Designing a minibinder against a Leisingera helix-turn-helix regulator

The target is a helix-turn-helix transcriptional regulator from an unclassified Leisingera, or possibly one domain of it. The site is a largely helical surface where aromatic side chains lie among charged and polar ones.

Target sequence: MQTGDLAALSGRSVPTFNREFRRIFGASPAQWRKQRKLDQAKGLLENTREAVTGIGLAVGYDSTSHFISAFKKQFGMTPGQFRAAIAAADP

Starting binder, 92 residues: SKDLLIQELLADVEKMHNEYFTPEEFKEVQEFGKINEEMKHALIVLGSFASYLIQFVKDNPNMSDEEIRKDILETFDHILRFIKRKYEEYLQ

Folding the sequences together gives this model.
């Protein structure tokens, strides 16, 4: 390992990582990854004609129903409702 | 084995770190962390990542190596991009 590399930095604890990550990014690492996947899905809904099932798979959900539930929890509506709302707002 | 995966991941994140920063640039980043609170905390995140990586591999025995690698590298890349952006803003 080079001077100033990860070996020199690796003396910290997992609780320290989780606390500081949340401090900087506003969410746990797991929550951040879920939010990132759902933000990617939102972008695909806005910018493509891909089916909801295809978008769920593309962002890493094994189950369309889990994707729809997670998307609704994060954005307050289903992916299909979101796409319909965009189409109505921009005729 | 899990030990081999951890060794490979640690090498991969070190390589990624070196693609973002030369040793000279990183010394400057560390000095900036002494006077800027947001950078200080970001450097603590960076410095504790190896422990997080090891624990993540151990806590997810049913994840494939490919899934683990993707998650780890994406998380580390996010941390490095945050640090790089803050460093570049400081240089302006």

The binder meets the site mainly through its third and fourth helices. Helix 3 runs past the target's Arg12, Phe17 and Glu20, while helix 4 lies against the target's Phe21, Phe25, Trp32, Arg33 and Arg36. All structures and effects described here come from computation, and none is measured. Each trial mutates the best binder so far, the template, and is compared with it.

1. It seems that Gln30Glu, Ser51Ala and Glu67Arg, placed in the starting binder, are favorable to predicted binding. Ser51 gives up hydrogen bonds to the target backbone at Ser10 and Arg12, and Ala51 rests against the target's Ser13 instead. Position 30 makes no lasting contact either way, and Arg67 comes near a like charge, the target's Lys37. The binder's Thr75 also picks up a hydrogen bond to the target's Arg33. These mixed changes do not clearly explain the gain. All three mutations enter the template.

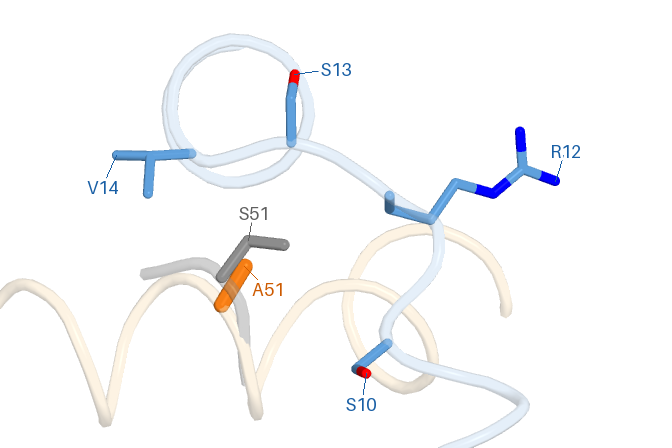
Ser51Ala beside the target's Ser10, Arg12 and Ser13, with the old side chain gray, the new one orange and target residues blue. Here and below, any dashes link polar atoms that lie close in one sampled model; the text counts only contacts that most of the models share.

2. The variant with Ile44Glu, Ser48Gly and His78Phe shows a large loss of predicted affinity. Glu44 adds a salt bridge to the target's Arg12, but also sits against its like-charged Glu20. Gly48 only grazes the target's Phe17, which serine packed against, and glycine tends to weaken helices. Phe78 still meets the target's Phe25 and Trp32 but cannot make histidine's hydrogen bond to Trp32. The binder's Thr75 loses contacts too. The template stays.

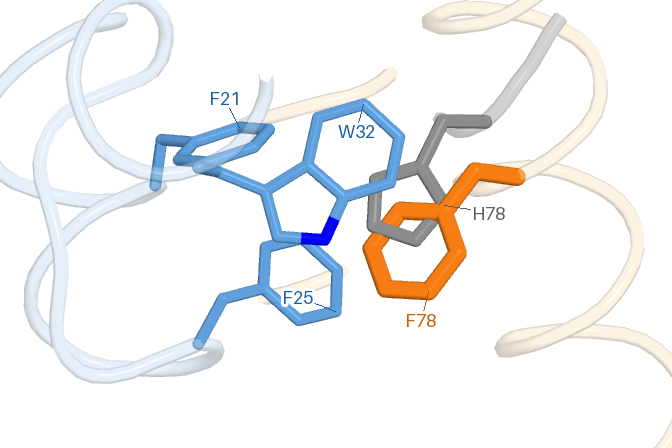
His78Phe with the target's Phe21, Phe25 and Trp32.

3. If His17Trp and Ile44Ser are engineered into this binder, the target is expected to find it a looser partner. Trp17, in helix 1, keeps histidine's contact with the target's Met1 and also reaches Leu6. Ser44 still touches the target's Glu20, though with much less nonpolar surface than isoleucine offers, which may be the cost. Neither mutation is kept.

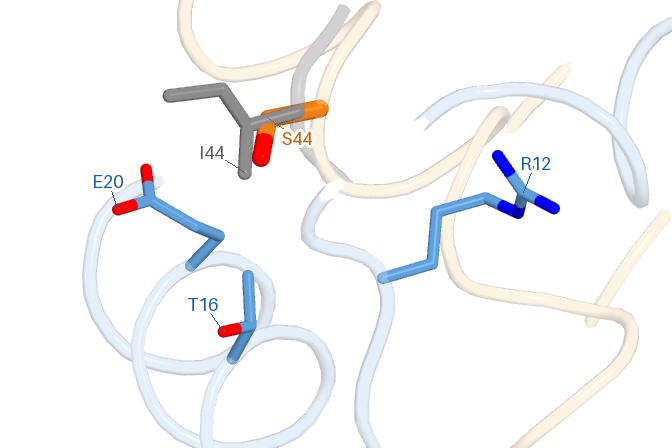
Ile44Ser near the target's Arg12, Thr16 and Glu20.

4. Lys58Gln with Thr75Leu is a predicted gain for binding. Position 58 stays clear of the target. Leu75, in helix 4, drops threonine's hydrogen bond to the target's Arg33 and extends its packing from Phe21 to Trp32; a larger nonpolar side chain plausibly suits these rings. Elsewhere, the binder's Tyr52 loses its hydrogen bond to Arg33, while its Arg67 and Glu74 gain bonds to the target's Ala58 backbone and Gln40, respectively. Both mutations are carried forward.

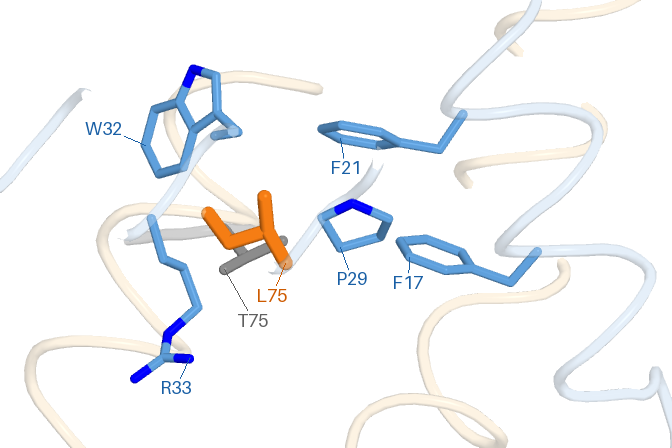
Thr75Leu among the target's Phe17, Phe21, Pro29, Trp32 and Arg33.

5. Phe26Met and Phe56Glu, placed in the template, appear strongly unfavorable to predicted binding. Phe56 in helix 3 lay against the target's Arg33, whereas Phe26 in helix 2 had no persistent target contact. The variant cannot be placed reliably on the target, so there are no new contacts to interpret and no way to apportion the loss. The pair is dropped.

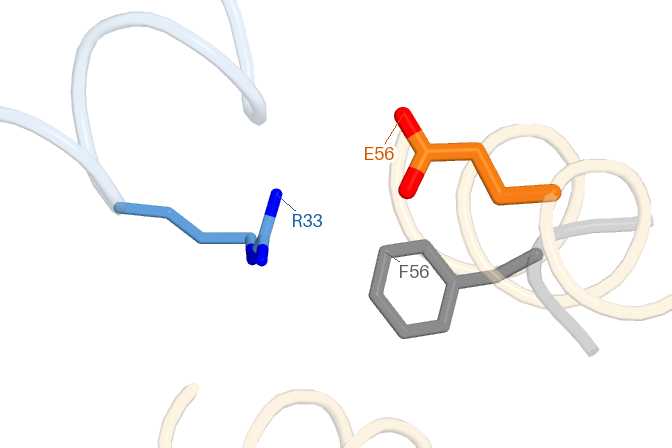
Phe56Glu beside the target's Arg33, with the variant laid onto the template's pose.

6. The Ala51Lys, Met63Phe and Arg67Lys variant loses predicted affinity. Lys51 meets the target's Ser13 as alanine did, and loop residue 63 loses a marginal contact with the target's Arg33. Lys67 lacks arginine's hydrogen bond to the target backbone and sits near the target's positive Lys37. The binder's Glu74 also lets go of the target's Gln40. Losing these polar links may account for the result, and the template is unchanged.

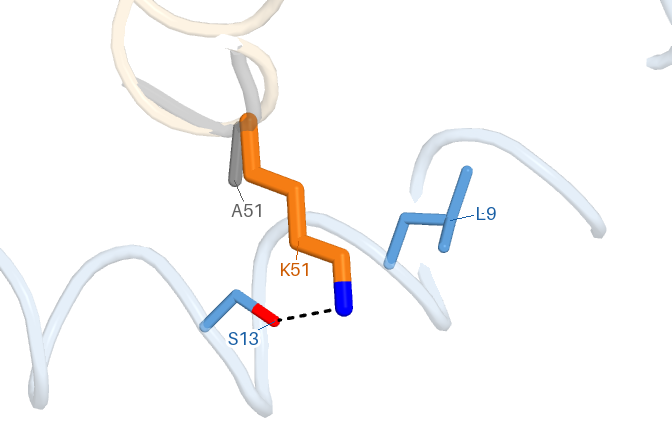
Ala51Lys near the target's Leu9 and Ser13, with the old binder laid onto the new pose.

7. With Glu14Gln, Glu30Gln and Tyr52Glu built in, the binder is modelled as a looser partner. Both glutamines merely brush the target's N-terminal region. Tyr52 in helix 3 covered the target's Phe17 and Pro29; Glu52 keeps Phe17, loses Pro29 and forms a salt bridge with the target's Arg33. The binder's Asp71 loses its own bridge to that arginine, so one ion pair apparently just replaces another while packing shrinks. None is retained.

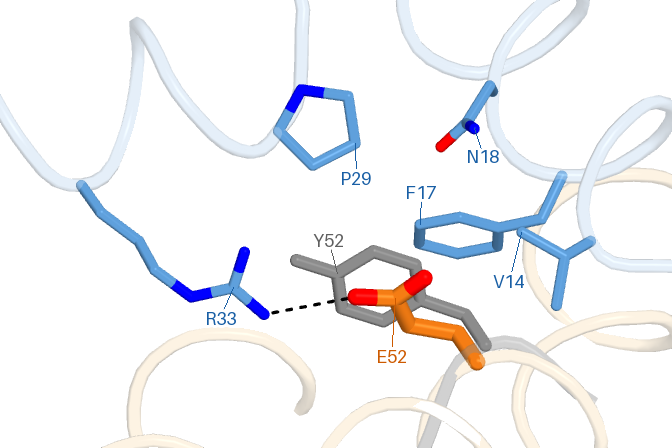
Tyr52Glu with the target's Phe17, Pro29 and Arg33.

8. Tyr52Trp with Leu75Glu is a large predicted loss for binding. Trp52 meets the target's Phe17 and Pro29 just as tyrosine did. Glu75 remains against the target's Phe21 and Trp32 and pairs with Arg33, again at the expense of the binder's Asp71. A carboxylate among aromatic rings must shed water, a likely penalty, although the bulkier tryptophan may contribute. The template stands.

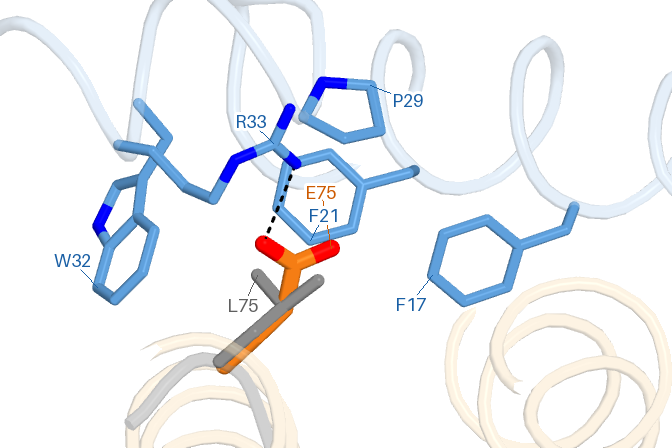
Leu75Glu among the target's Phe21, Trp32 and Arg33.

9. Asp71His, Leu75Ile and Phe82Tyr together seem unfavorable to predicted binding. His71 touches the target's Arg33 without aspartate's salt bridge, and the binder's Glu74 takes up that pairing while losing its bond to the target's Gln40. The binder's Phe56 and Arg67 lose contacts as well. Ile75 adds the target's Pro29 to its neighbors, and Tyr82 keeps the packing against the target's Ile24 and Phe25. The rearranged polar network is a plausible cause. All three are set aside.

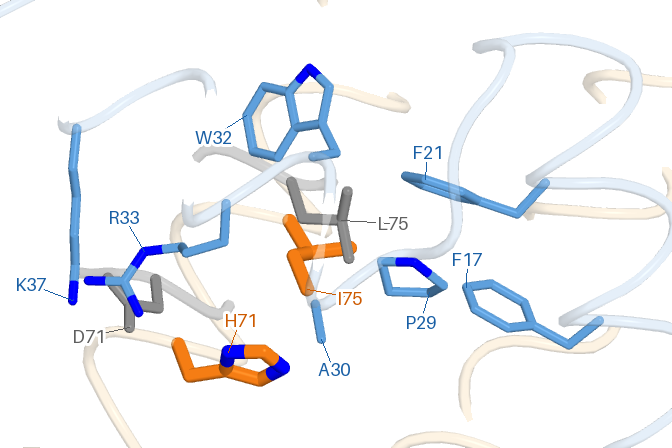
Leu75Ile and Asp71His with the target's Phe21, Pro29, Trp32, Arg33 and Lys37.

10. For the variant carrying Phe26Tyr and His41Phe, predicted affinity falls sharply. His41 in helix 3 hydrogen-bonded to the target's Glu20 and lay against Arg23 and Ile24, and phenylalanine cannot supply that bond. However, no dependable complex emerges, just as in trial 5, which also replaced the binder's Phe26. That residue might matter to the binder's own fold. Neither change is adopted.

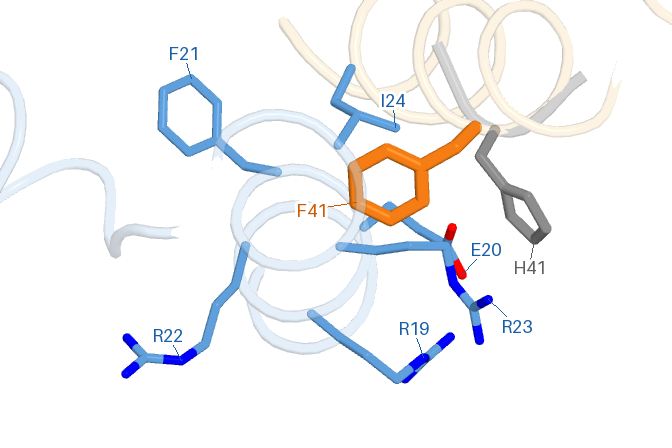
His41Phe near the target's Glu20, Arg23 and Ile24, with the variant laid onto the template's pose.

11. If Glu38Phe and Leu75Lys are introduced, the target is expected to find the binder a far looser partner. Glu38 only skimmed the target's Ile24, while Leu75 was seated against its Phe21 and Trp32. The variant's position is too uncertain to read contacts from. Lysine would bring a charge into that nonpolar patch, close to the target's positive Arg33, which makes it the likelier culprit. The template is kept.

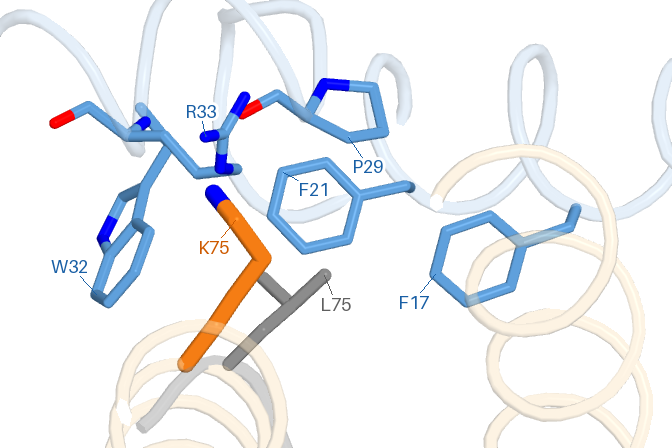
Leu75Lys among the target's Phe21, Trp32 and Arg33, with the variant laid onto the template's pose.

12. Phe49Leu with Glu74Asp is a computed loss for binding. The binder shifts on the target, and residue 49 moves from the target's Phe17 to Phe21. Glu74 formed a salt bridge with the target's Arg36 and a hydrogen bond with Gln40; Asp74 holds neither, perhaps because it is one methylene shorter. The binder's Arg67 also loses its bond to the target backbone. Both mutations are discarded.

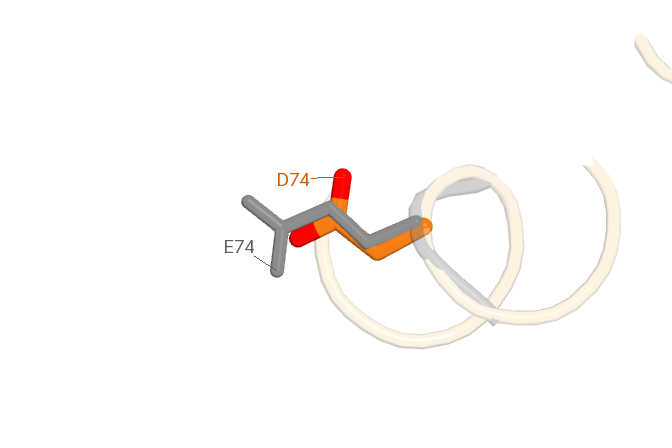
Glu74Asp, with the old binder laid onto the new pose and no target residue near enough to draw.

13. It seems that Glu14Asn and Tyr52Ile, placed in the template, work against predicted binding. Asn14 loses a faint contact with the target's Thr3. Ile52 keeps the target's Phe17 but exchanges Pro29 for Val14. A short, beta-branched side chain may fill this space less well than tyrosine, though its effect is not isolated. The template does not change.

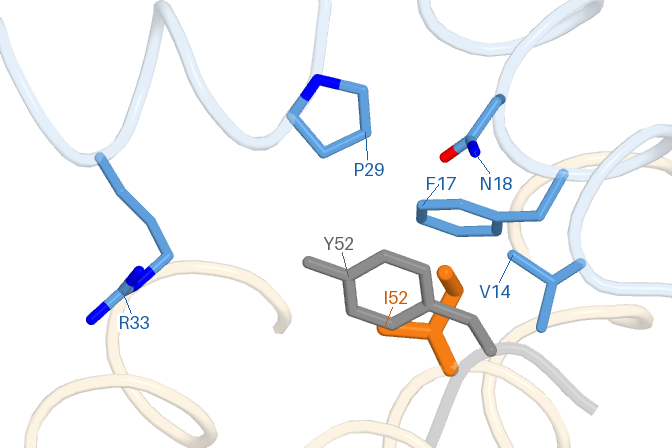
Tyr52Ile with the target's Val14, Phe17 and Pro29.

14. The Tyr52Leu and Leu75Met variant has about the same predicted affinity as the template. Leu52 touches the target's Phe17 but not Pro29. The flexible Met75 keeps the target's Phe21 and Trp32 and spreads to Phe17, Pro29 and Arg33, so it may cover what the smaller residue 52 leaves open. The binder's Arg67 loses its bond to the target backbone, while His17 gains one at the target's Met1. With no clear gain, the template remains.

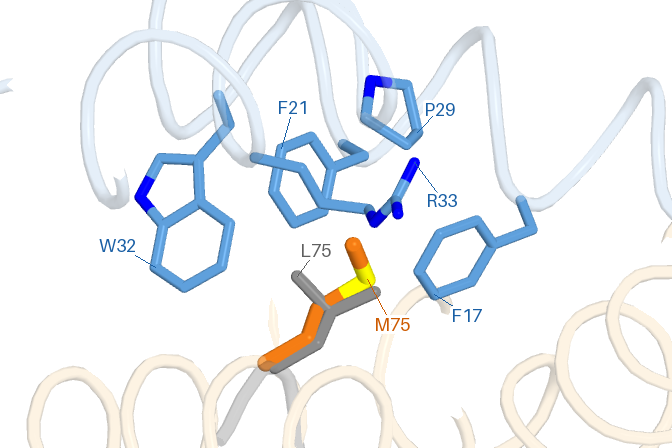
Leu75Met among the target's Phe17, Phe21, Pro29, Trp32 and Arg33.

15. Engineering in Phe56Leu, Glu74Thr and Phe82Leu makes the binder a looser partner in the prediction. Leu56 still meets the target's Arg33, and Leu82 its Ile24 and Phe25, though both are smaller than the rings they replace. Thr74 rests on the target's Trp32 and gives up the links to Arg36 and Gln40. As in trial 12, losing the long acidic side chain is a reasonable explanation. None is carried forward.

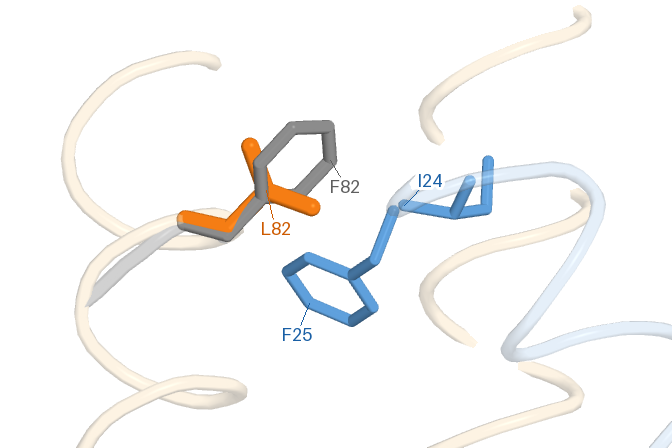
Phe82Leu against the target's Ile24 and Phe25, with the old binder laid onto the new pose.

16. Phe56Glu with Asp71Glu is a predicted gain for binding. Glu56 replaces packing against the target's Arg33 with a salt bridge. The longer Glu71 keeps its bridge to Arg33 and also reaches the target's Lys37, and the binder's Tyr52 regains its hydrogen bond to Arg33. The acids appear to complement this basic patch well. Glu56 is evidently acceptable here, so the loss in trial 5 may reflect Phe26Met or the pairing with Asp71. Both mutations join the template.

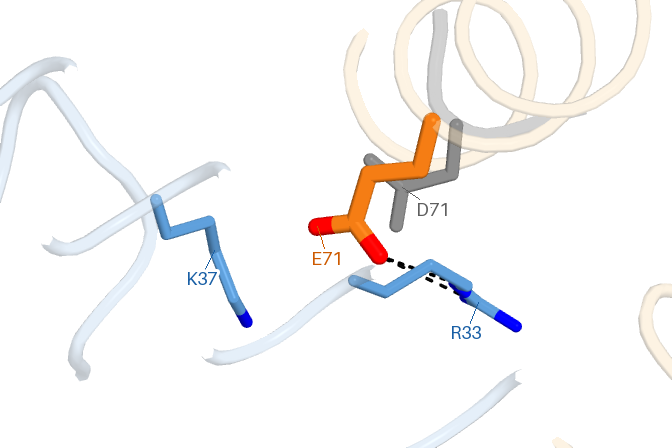
Asp71Glu with the target's Arg33 and Lys37.

17. Asn18Tyr, Ala42Gln and Lys70Arg, placed in the template, appear highly unfavorable to predicted binding. The original residues only grazed the target, at Met1, Ile24 and Gln40 respectively, yet the variant has no trustworthy bound arrangement. Those slight contacts do not explain so large a loss, although bulkier side chains could crowd the interface or the binder's own helices. All three are dropped.

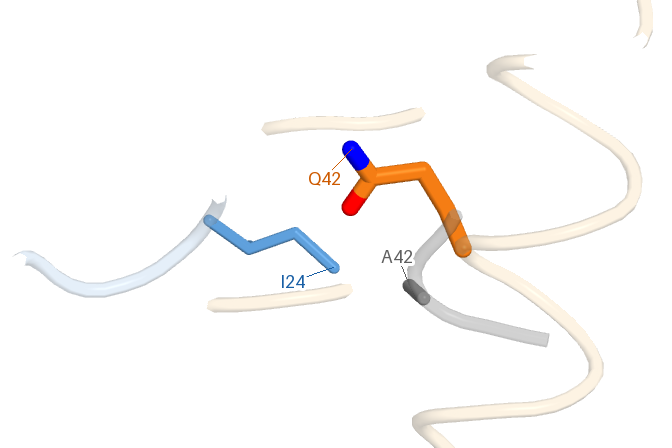
Ala42Gln beside the target's Ile24.

18. The variant with Asn18Leu and Glu71Asp suffers a large loss of predicted affinity. Again the complex cannot be modelled with confidence. Shortening residue 71 could cost the bridge to the target's Lys37, but earlier templates bound in the models with Asp71, alongside Phe56. Suspicion therefore also falls on the binder's Asn18, replaced in the previous trial too, or on combining Asp71 with Glu56. The template holds.

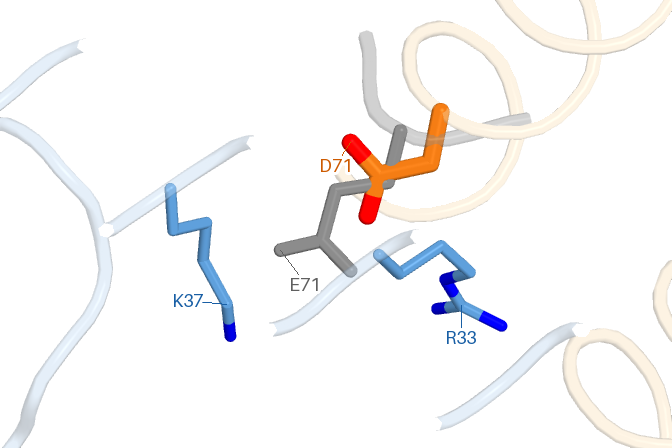
Glu71Asp near the target's Arg33 and Lys37, with the variant laid onto the template's pose.

19. If Glu56Phe and Arg67Glu restore the starting residues, the target is expected to find the binder a looser partner. Phe56 returns to packing against the target's Arg33, without a salt bridge. Arg67 hydrogen-bonded to the target backbone at Leu57 and lay against Gly60, whereas Glu67 makes no stable contact. The binder's Glu74 also loses the target's Gln40. Either reversion could be responsible, and neither is kept.

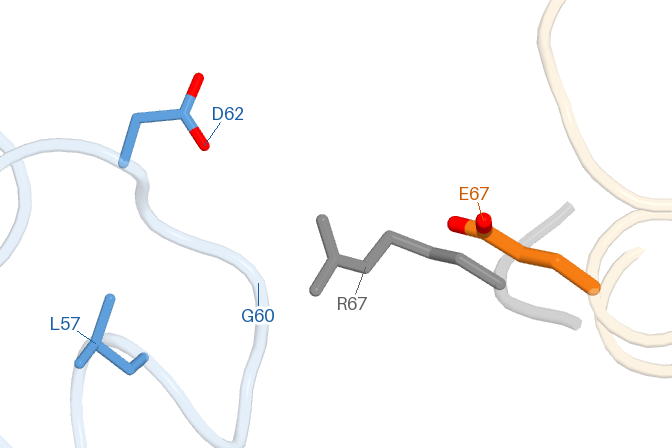
Arg67Glu near the target's Leu57, Gly60 and Asp62.

The best design overall comes from trial 16 and carries Gln30Glu, Ser51Ala, Phe56Glu, Lys58Gln, Glu67Arg, Asp71Glu and Thr75Leu. Its predicted binding is far better than the starting binder's, and its interface is modelled with confidence.

Final sequence: SKDLLIQELLADVEKMHNEYFTPEEFKEVEEFGKINEEMKHALIVLGSFAAYLIQEVQDNPNMSDERIRKEILELFDHILRFIKRKYEEYLQ

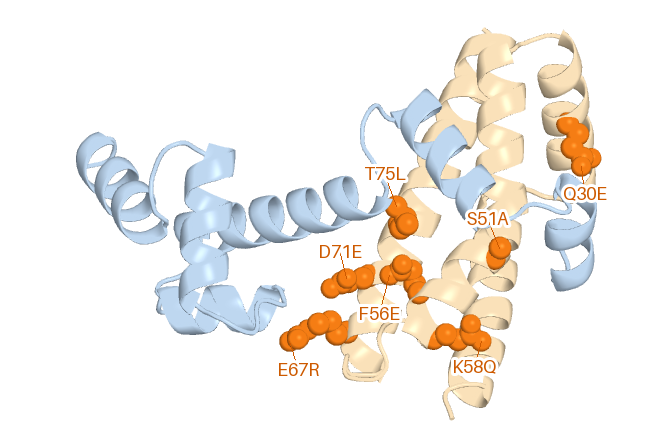
The final complex, with the target pale blue, the binder pale orange and side chains that differ from the start as orange spheres.

Because mutations always came in groups, the advice for each position is an inference. The predictions favor a nonpolar center over the target's Phe17, Phe21, Ile24, Phe25, Pro29 and Trp32, supplied by the binder's Val45, Phe49, Tyr52, Leu75, Ile79 and Phe82. Position 75 suits leucine, or methionine when paired with Leu52. The best design also keeps Ile44, Ser48 and a small Ala51 along helix 3, with His41 and His78 hydrogen-bonding to the target's Glu20 and Trp32.

Beside this center, the predictions favor long acidic side chains on the binder: Glu56 and Glu71 for the target's Arg33, Glu71 also for its Lys37, and Glu74 for its Arg36 and Gln40. The binder's Arg67 extends the interface to the target backbone at Leu57. The models argue against charge at binder position 75, acids that merely displace an existing salt bridge, shorter residues at 74, and phenylalanine in place of either interface histidine. They also advise caution with the binder's Asn18 and Phe26, since every variant altering either lost a well-defined complex.